# Designing a minibinder for a Clostridium nucleotidyltransferase substrate binding protein

How does a small helical protein grip a surface where charged and oily groups lie side by side? Covering nonpolar atoms can pay, but covering a charge without offering it a partner can cost. This site on a Clostridium nucleotidyltransferase substrate binding protein of the HI0074 family poses that problem.

Target sequence: MNSLNNERLKYISISMQDVIKDLDEIISIYDSQPIVIQKHLEQSFRTSFLQYKELLGNYMSQCLKILAISVNKITYADAIELCIKEEFLPKNEIVLYKTLSKFRNDTAHVYKKPPFKVLIEFYKEHRDFLINIIKTINSVIKKG

Starting binder sequence: SLEKDIKDLVDALKNNPKKGKFYFKVLKEMSEQMGPVYGKLSEEDKKEYADIKQLVEAGEKVLQ

The two are predicted to dock like this:
Amino acid sequence: MNSLNNERLKYISISMQDVIKDLDEIISIYDSQPIVIQKHLEQSFRTSFLQYKELLGNYMSQCLKILAISVNKITYADAIELCIKEEFLPKNEIVLYKTLSKFRNDTAHVYKKPPFKVLIEFYKEHRDFLINIIKTINSVIKKG
Amino acid sequence: SLEKDIKDLVDALKNNPKKGKFYFKVLKEMSEQMGPVYGKLSEEDKKEYADIKQLVEAGEKVLQ
Repeated sequence: MNSLNNERLKYISISMQDVIKDLDEIISIYDSQPIVIQKHLEQSFRTSFLQYKELLGNYMSQCLKILAISVNKITYADAIELCIKEEFLPKNEIVLYKTLSKFRNDTAHVYKKPPFKVLIEFYKEHRDFLINIIKTINSVIKKG
Repeated sequence: SLEKDIKDLVDALKNNPKKGKFYFKVLKEMSEQMGPVYGKLSEEDKKEYADIKQLVEAGEKVLQ
């Protein structure tokens, strides 16, 4: 069990790092592109950002399995607080995790996502928060 | 719970206003997008909209 969890956690960590690299690359070229290319870059940014969130969810699911906690008996907010308590996630203001949770995949919703401007502002402002999560996952792998 | 969400928002606005104001902005943006299409929202999204409206109201009171 421990070695299988290690390989899954390594995959998650590497994949999250790849997402950060992709988001950084999009930001580096965005302003210099024609509008039609900017629209494609916006969609790519949203898709990559949502992939980061999915990977974070997968990580928390692994953490809950390690704790022998059923995922259907815990809310997202309670899972975050438990993972912080158990040092599976960095100790940060809970409001950042809650803000992150609001950036949804809206393909199933009749309303639009928060504007791309808001999403990119979050990333630029809180990139270090997203990196600290990856560093914490790497620390969990070393301990494990 | 909505009560805990309100507390977390209010605490952030008072004690970490940069992060709190950003979260508040996201909530306002969602409210402004959901309001015009309320009738088309799922029951779950209608519930979320009601919660977001209360969060926005609470945040506005703090920022007065």

All structures and binding effects here are computed estimates that only experiments could confirm. Each candidate is compared with the baseline, the best design so far. Residues numbered up to 64 belong to the binder, and all higher numbers belong to the target.

## Binder positions 22, 41 and 48

The binder's Phe22, in helix 2, rests against the target's Thr99, Val118, Glu121 and Phe122. What does adding a hydroxyl through p.Phe22Tyr do?

Result: The candidate ranks worse. Tyr22 hydrogen-bonds to the Val118 backbone but leaves Thr99, and binder Val37 loses Val110. The new bond may not repay the cost of taking a hydroxyl out of water.

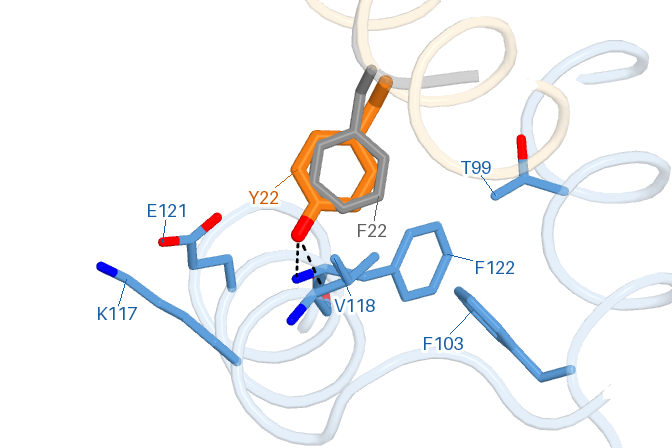
The p.Phe22Tyr site with target Thr99, Val118, Glu121 and Phe122, showing the old side chain in gray, the new in orange and target residues in blue. Each close-up shows one of several predicted models, with close polar atoms joined by dashes; some don't hold up in repeat predictions, and the text doesn't count them.

Loop residue Leu41 touches target Tyr111, while Glu48 in helix 3 forms salt bridges with Lys102 and Arg104. What happens when p.Leu41Val + p.Glu48Asp shortens both?

Result: The pair is predicted to be harmful. Val41 only grazes Tyr111, and Asp48 keeps Arg104 but loses Lys102. Reduced reach is a plausible cause, though the mutations cannot be judged separately.

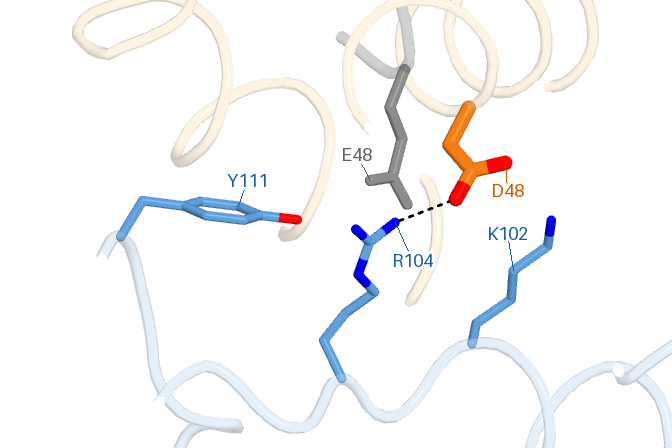
The p.Glu48Asp site with target Lys102, Arg104 and Tyr111.

How does p.Phe22Trp fare, with a larger ring where Phe22 meets the patch around target Phe122?

Result: The ranking is essentially unchanged, and the baseline stays. Trp22 trades Thr99 and Val118 for Glu125 and His126, hydrogen-bonding to Glu125. Elsewhere, binder Asp45 loses its salt bridge to Arg104, so gains and losses may cancel.

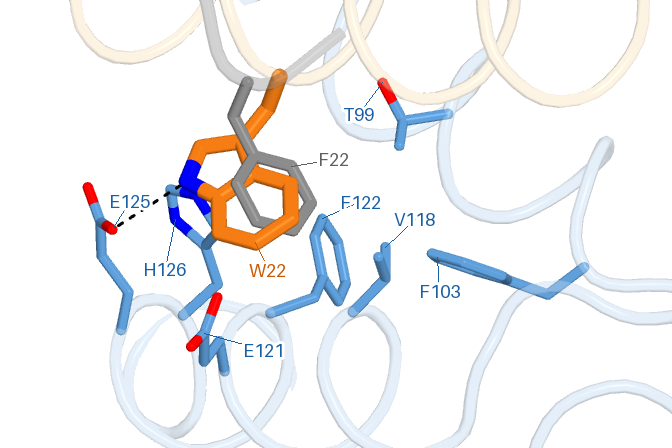
The p.Phe22Trp site with target Glu121, Phe122, Glu125 and His126.

What if p.Glu48Met replaces the acid facing target Lys102 and Arg104 with a flexible, neutral chain?

Result: This candidate ranks worse. Met48 barely reaches Arg104 and cannot form salt bridges, suggesting that length without charge is insufficient.

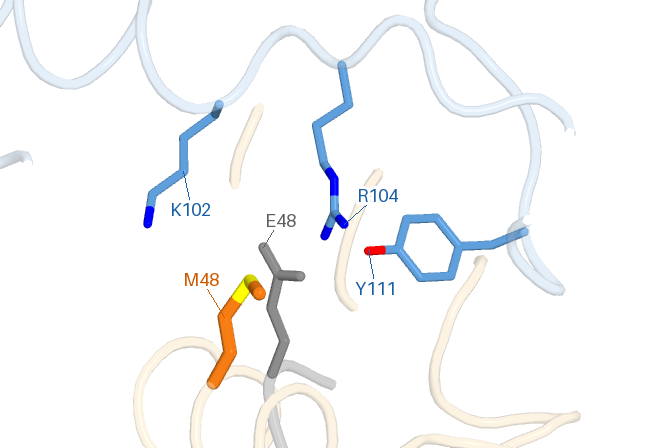
The p.Glu48Met site with target Lys102, Arg104 and Tyr111.

## Along helix 2 and across to helix 3

Binder Tyr23 lies against target Val95, Lys98 and Thr99, and Leu27, a turn later, against Lys102. What follows from p.Tyr23Ile + p.Leu27Met?

Result: The prediction is very harmful. The binder can no longer be placed with confidence, so its contacts offer no explanation and neither mutation can be singled out.

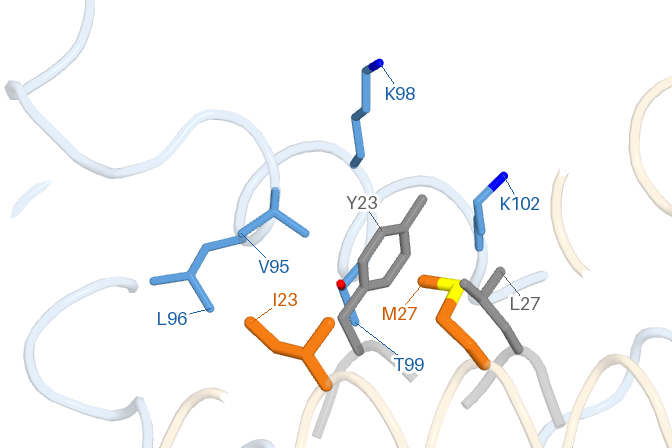
The p.Tyr23Ile + p.Leu27Met sites with target Val95, Lys98, Thr99 and Lys102.

Can a branched hydrocarbon, p.Glu48Leu, stand in for Glu48 and its salt bridges to target Lys102 and Arg104?

Result: It ranks worse. Leu48 merely brushes those residues and Tyr111. Together with the methionine and aspartate candidates, this suggests that the position needs both negative charge and reach.

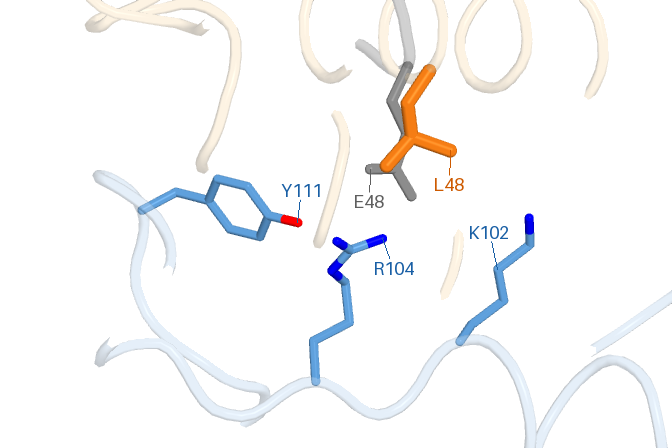
The p.Glu48Leu site with target Lys102, Arg104 and Tyr111.

Late in helix 2, Gln33 touches target Lys112 and hydrogen-bonds to the backbone of Lys112 and Lys113. What is the effect of p.Gln33Met?

Result: The mutation is predicted to be harmful. Met33 settles against Tyr111 instead. The exposed loop backbone probably suits an amide, whose hydrogen bonding methionine cannot reproduce.

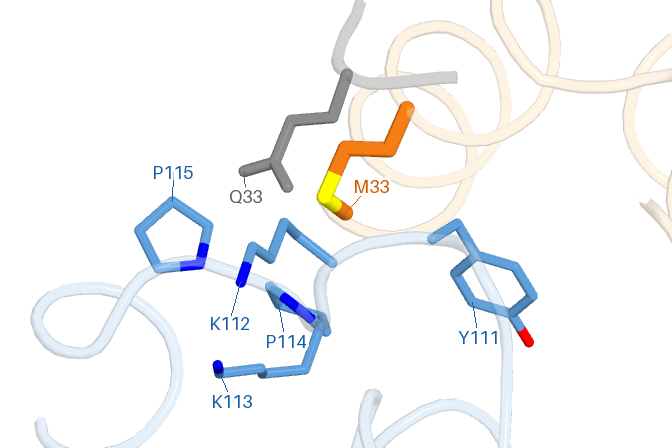
The p.Gln33Met site with target Tyr111, Lys112 and Lys113.

Binder Glu29 contacts target Pro115, and Met30 contacts Lys102. How does helix 2 respond to p.Glu29Gln + p.Met30Pro?

Result: The candidate ranks worse. Gln29 keeps Pro115, but Pro30 makes no lasting target contact. Gln33 loses Lys112, which now pairs with binder Asp45 and Glu48. Proline lacks the backbone hydrogen a helix uses and may distort it, although its effect is not isolated.

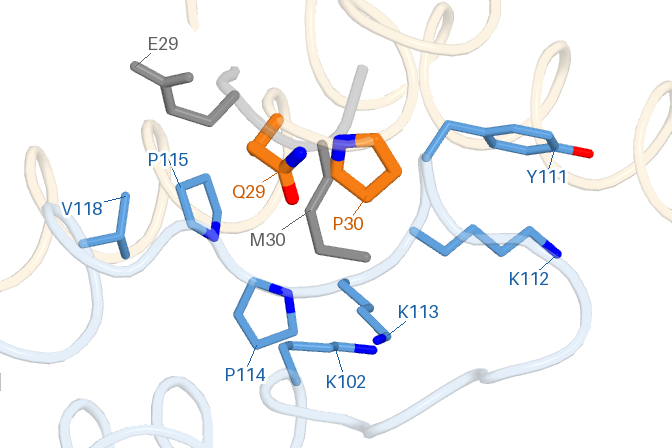
The p.Glu29Gln + p.Met30Pro sites with target Lys102, Lys112 and Pro115.

## Around the start of helix 2

Binder Lys19 leans on target Glu93, Leu96 and His126, whereas Leu55 in helix 3 has no consistent target contact. Where does p.Lys19Ser + p.Leu55Ile land?

Result: It ranks better, and both mutations enter the baseline. Ser19 hydrogen-bonds to Glu93, and Ile55 stays off the interface. Binder Asn16 now touches Glu93 and Val26 reaches Lys102. The smaller serine may allow closer seating, but an internal effect of Ile55 is also possible.

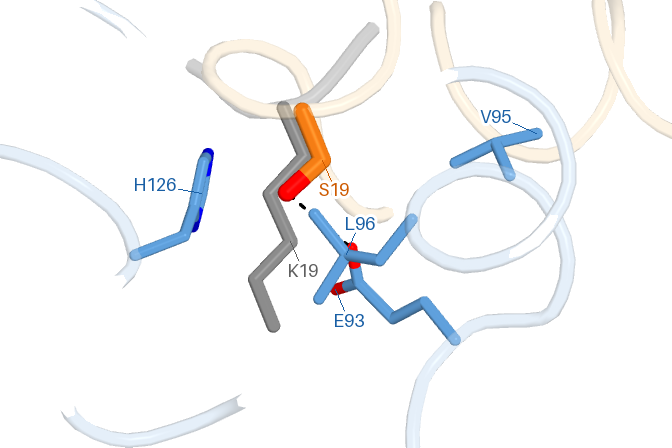
The p.Lys19Ser site with target Glu93, Leu96 and His126.

Next door, Lys18 forms a salt bridge with target Glu125, while Tyr23 covers Val95, Lys98 and Thr99. What should we expect from p.Lys18Ser + p.Tyr23Trp?

Result: This candidate ranks far worse. Ser18 replaces the salt bridge with a hydrogen bond, Trp23 keeps tyrosine's neighbours, and binder Asp45 loses its bond to His109. Lost charge or added bulk could contribute, but the contacts do not account for so large a drop.

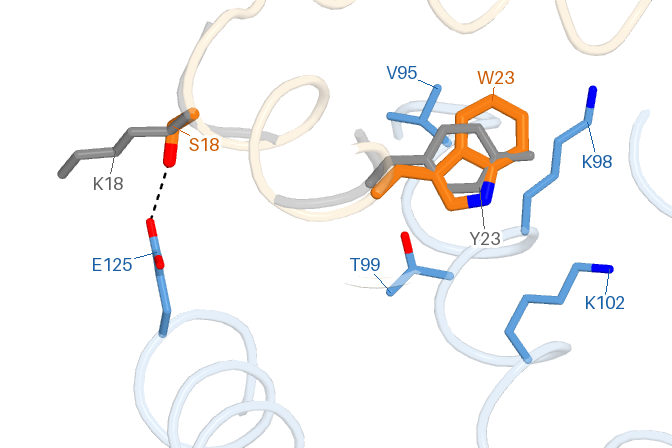
The p.Lys18Ser + p.Tyr23Trp sites with target Val95, Lys98, Thr99 and Glu125.

Phe22 sits against the target's Phe122 patch, and Val26 touches Lys102 and Phe103. What comes of enlarging both with p.Phe22Trp + p.Val26Leu?

Result: The combination is predicted to be very harmful. Trp22 again reaches Glu125 and His126, and Leu26 adds Thr99, while binder Asp45 shifts from His109 to Tyr111 and Lys112. Tryptophan alone was harmless on the earlier baseline, so Leu26 or their combined bulk may be crowding the interface.

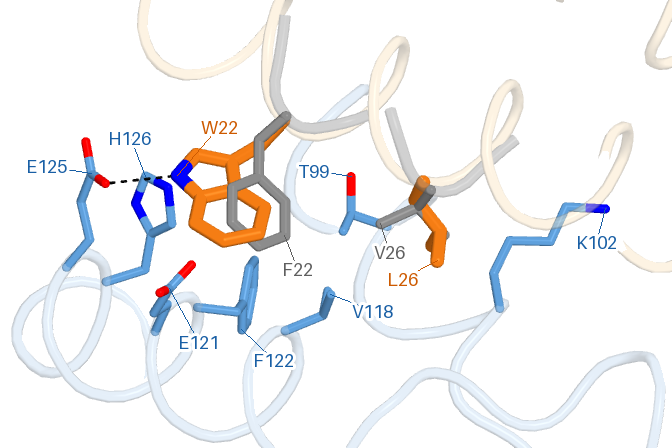
The p.Phe22Trp + p.Val26Leu sites with target Thr99, Lys102, Phe122 and Glu125.

## Facing target Lys98 and Lys102

In helix 1, Asp5 forms a salt bridge with target Lys98. Does lengthening it through p.Asp5Glu matter?

Result: The mutation is predicted to be harmless but no improvement, so Asp5 stays. Glu5 keeps the salt bridge, and the flexible lysine presumably accommodates either length.

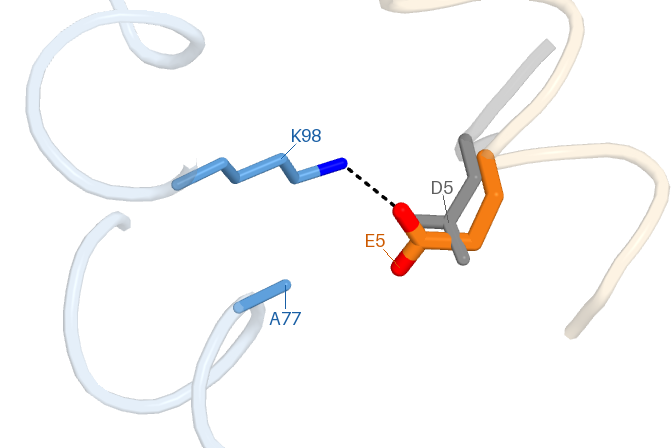
The p.Asp5Glu site with target Ala77 and Lys98.

Binder Met30 lies along target Lys102. What happens when p.Met30Glu places a charge there?

Result: It is predicted to be helpful and joins the baseline. Glu30 still lies against Lys102, but adds salt bridges to Lys102 and Arg104 and a hydrogen bond to Tyr111. Pairing with this positive cluster apparently outweighs the loss of the salt bridge between binder Lys18 and Glu125.

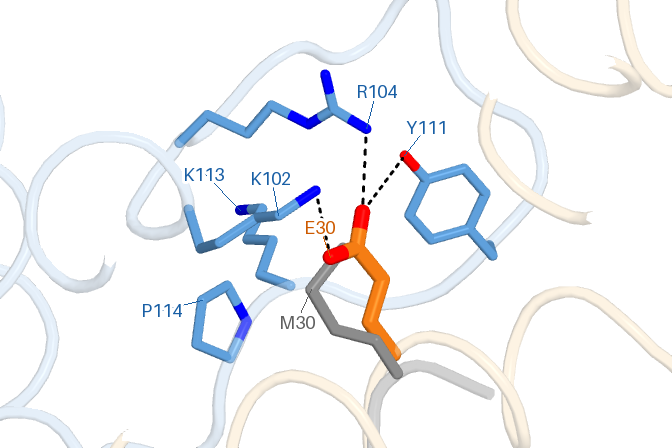
The p.Met30Glu site with target Lys102, Arg104 and Tyr111.

## Facing the helices around target Thr99

Phe22 contacts target Thr99, Val118, Glu121 and Phe122, while Gly35, at the end of helix 2, makes no stable target contact. How does p.Phe22Met + p.Gly35Ser compare?

Result: The candidate ranks better and becomes the baseline. Met22 keeps Glu121 and Phe122, Ser35 remains away from the target, and Val26 gains Thr99. Binder Asp8 also no longer sits near the like-charged Glu81. Flexible methionine may ease the fit, or serine may steady the helix; the credit cannot be divided.

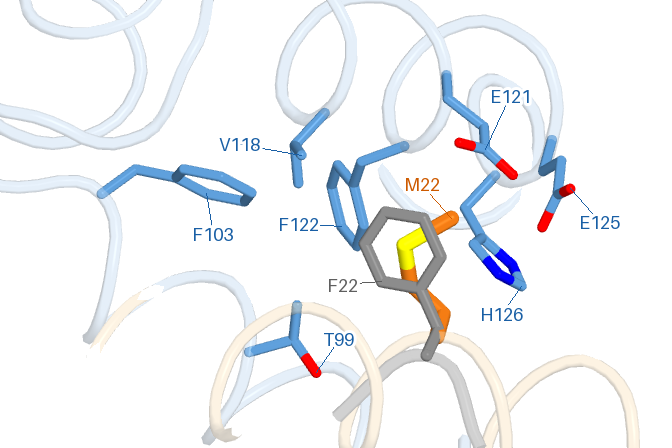
The p.Phe22Met site with target Thr99, Val118, Glu121 and Phe122.

What if p.Tyr23Gln swaps the ring spanning target Val95, Lys98 and Thr99 for a polar chain?

Result: It ranks worse. Gln23 retains only Val95, and binder Glu48 loses its salt bridge to Arg104. Tyrosine's broad face probably covers this stretch of helix better.

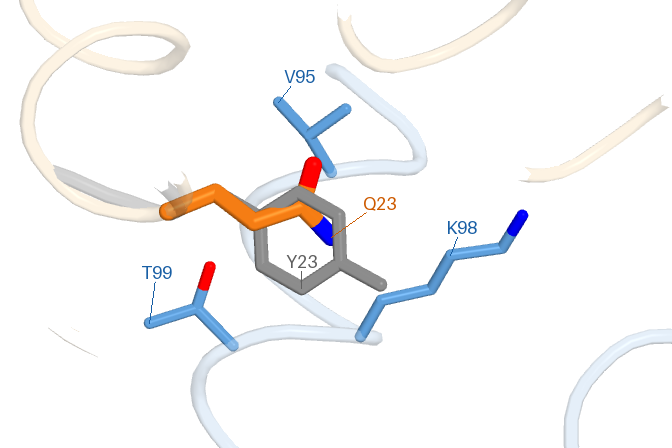
The p.Tyr23Gln site with target Val95, Lys98 and Thr99.

Besides Tyr23 on that same stretch, loop residue Val37 nestles against target Val110 and Tyr111. What does p.Tyr23Glu + p.Val37Gln bring?

Result: The pair ranks far worse. Glu23 touches Val95 and hydrogen-bonds to Thr99 but loses Lys98. Gln37 loses Tyr111, and Glu48 again parts from Arg104. The new polar bonds seem a poor exchange for nonpolar coverage, though either mutation could dominate.

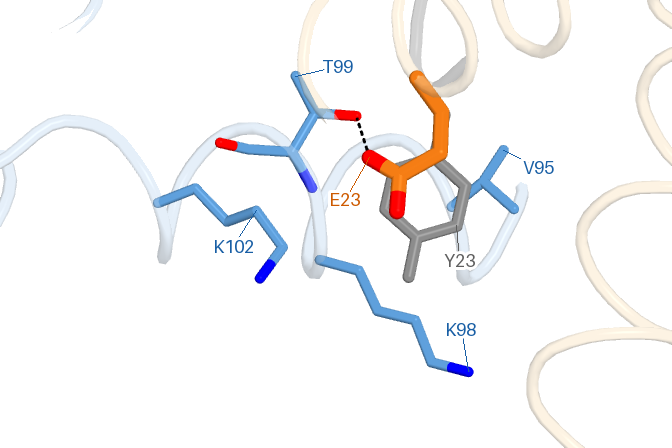
The p.Tyr23Glu site with target Val95, Lys98 and Thr99.

## The whole interface

The best design carries p.Lys19Ser + p.Phe22Met + p.Met30Glu + p.Gly35Ser + p.Leu55Ile. It ranks far better than the start, with a confidently predicted interface.

Final binder sequence: SLEKDIKDLVDALKNNPKSGKMYFKVLKEESEQMSPVYGKLSEEDKKEYADIKQIVEAGEKVLQ

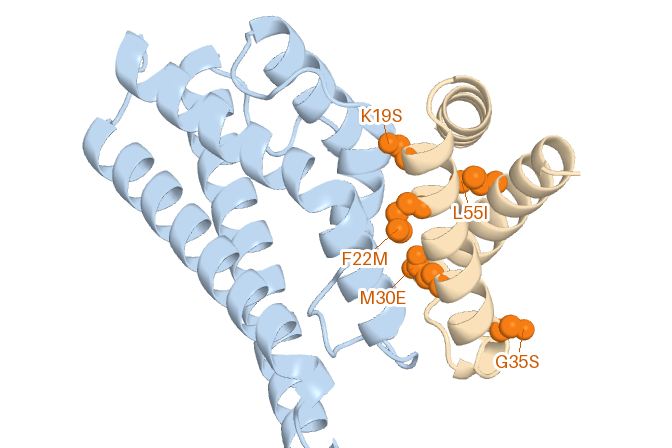
The final complex, with the target in pale blue, the binder in pale orange and side chains that differ from the start as orange spheres.

What does this target want? The predictions most clearly favor glutamates at binder positions 30 and 48, facing target Lys102 and Arg104. They also favor tyrosine at 23 across Val95, Lys98 and Thr99, glutamine at 33 for the loop backbone, and either acid at 5 for Lys98.

With less certainty, because these changes came in pairs, they favor serine at 19, methionine at 22 against Phe122, compact valine at 26, and nonpolar residues at 37 and 41 against Tyr111.

They argue against neutral side chains at 48, tyrosine at 22, simultaneous enlargement of 22 and 26, and probably proline within helix 2. Every candidate lacking Tyr23 ranks worse, so the predictions favor keeping that ring while supplying acids to the neighbouring positive cluster.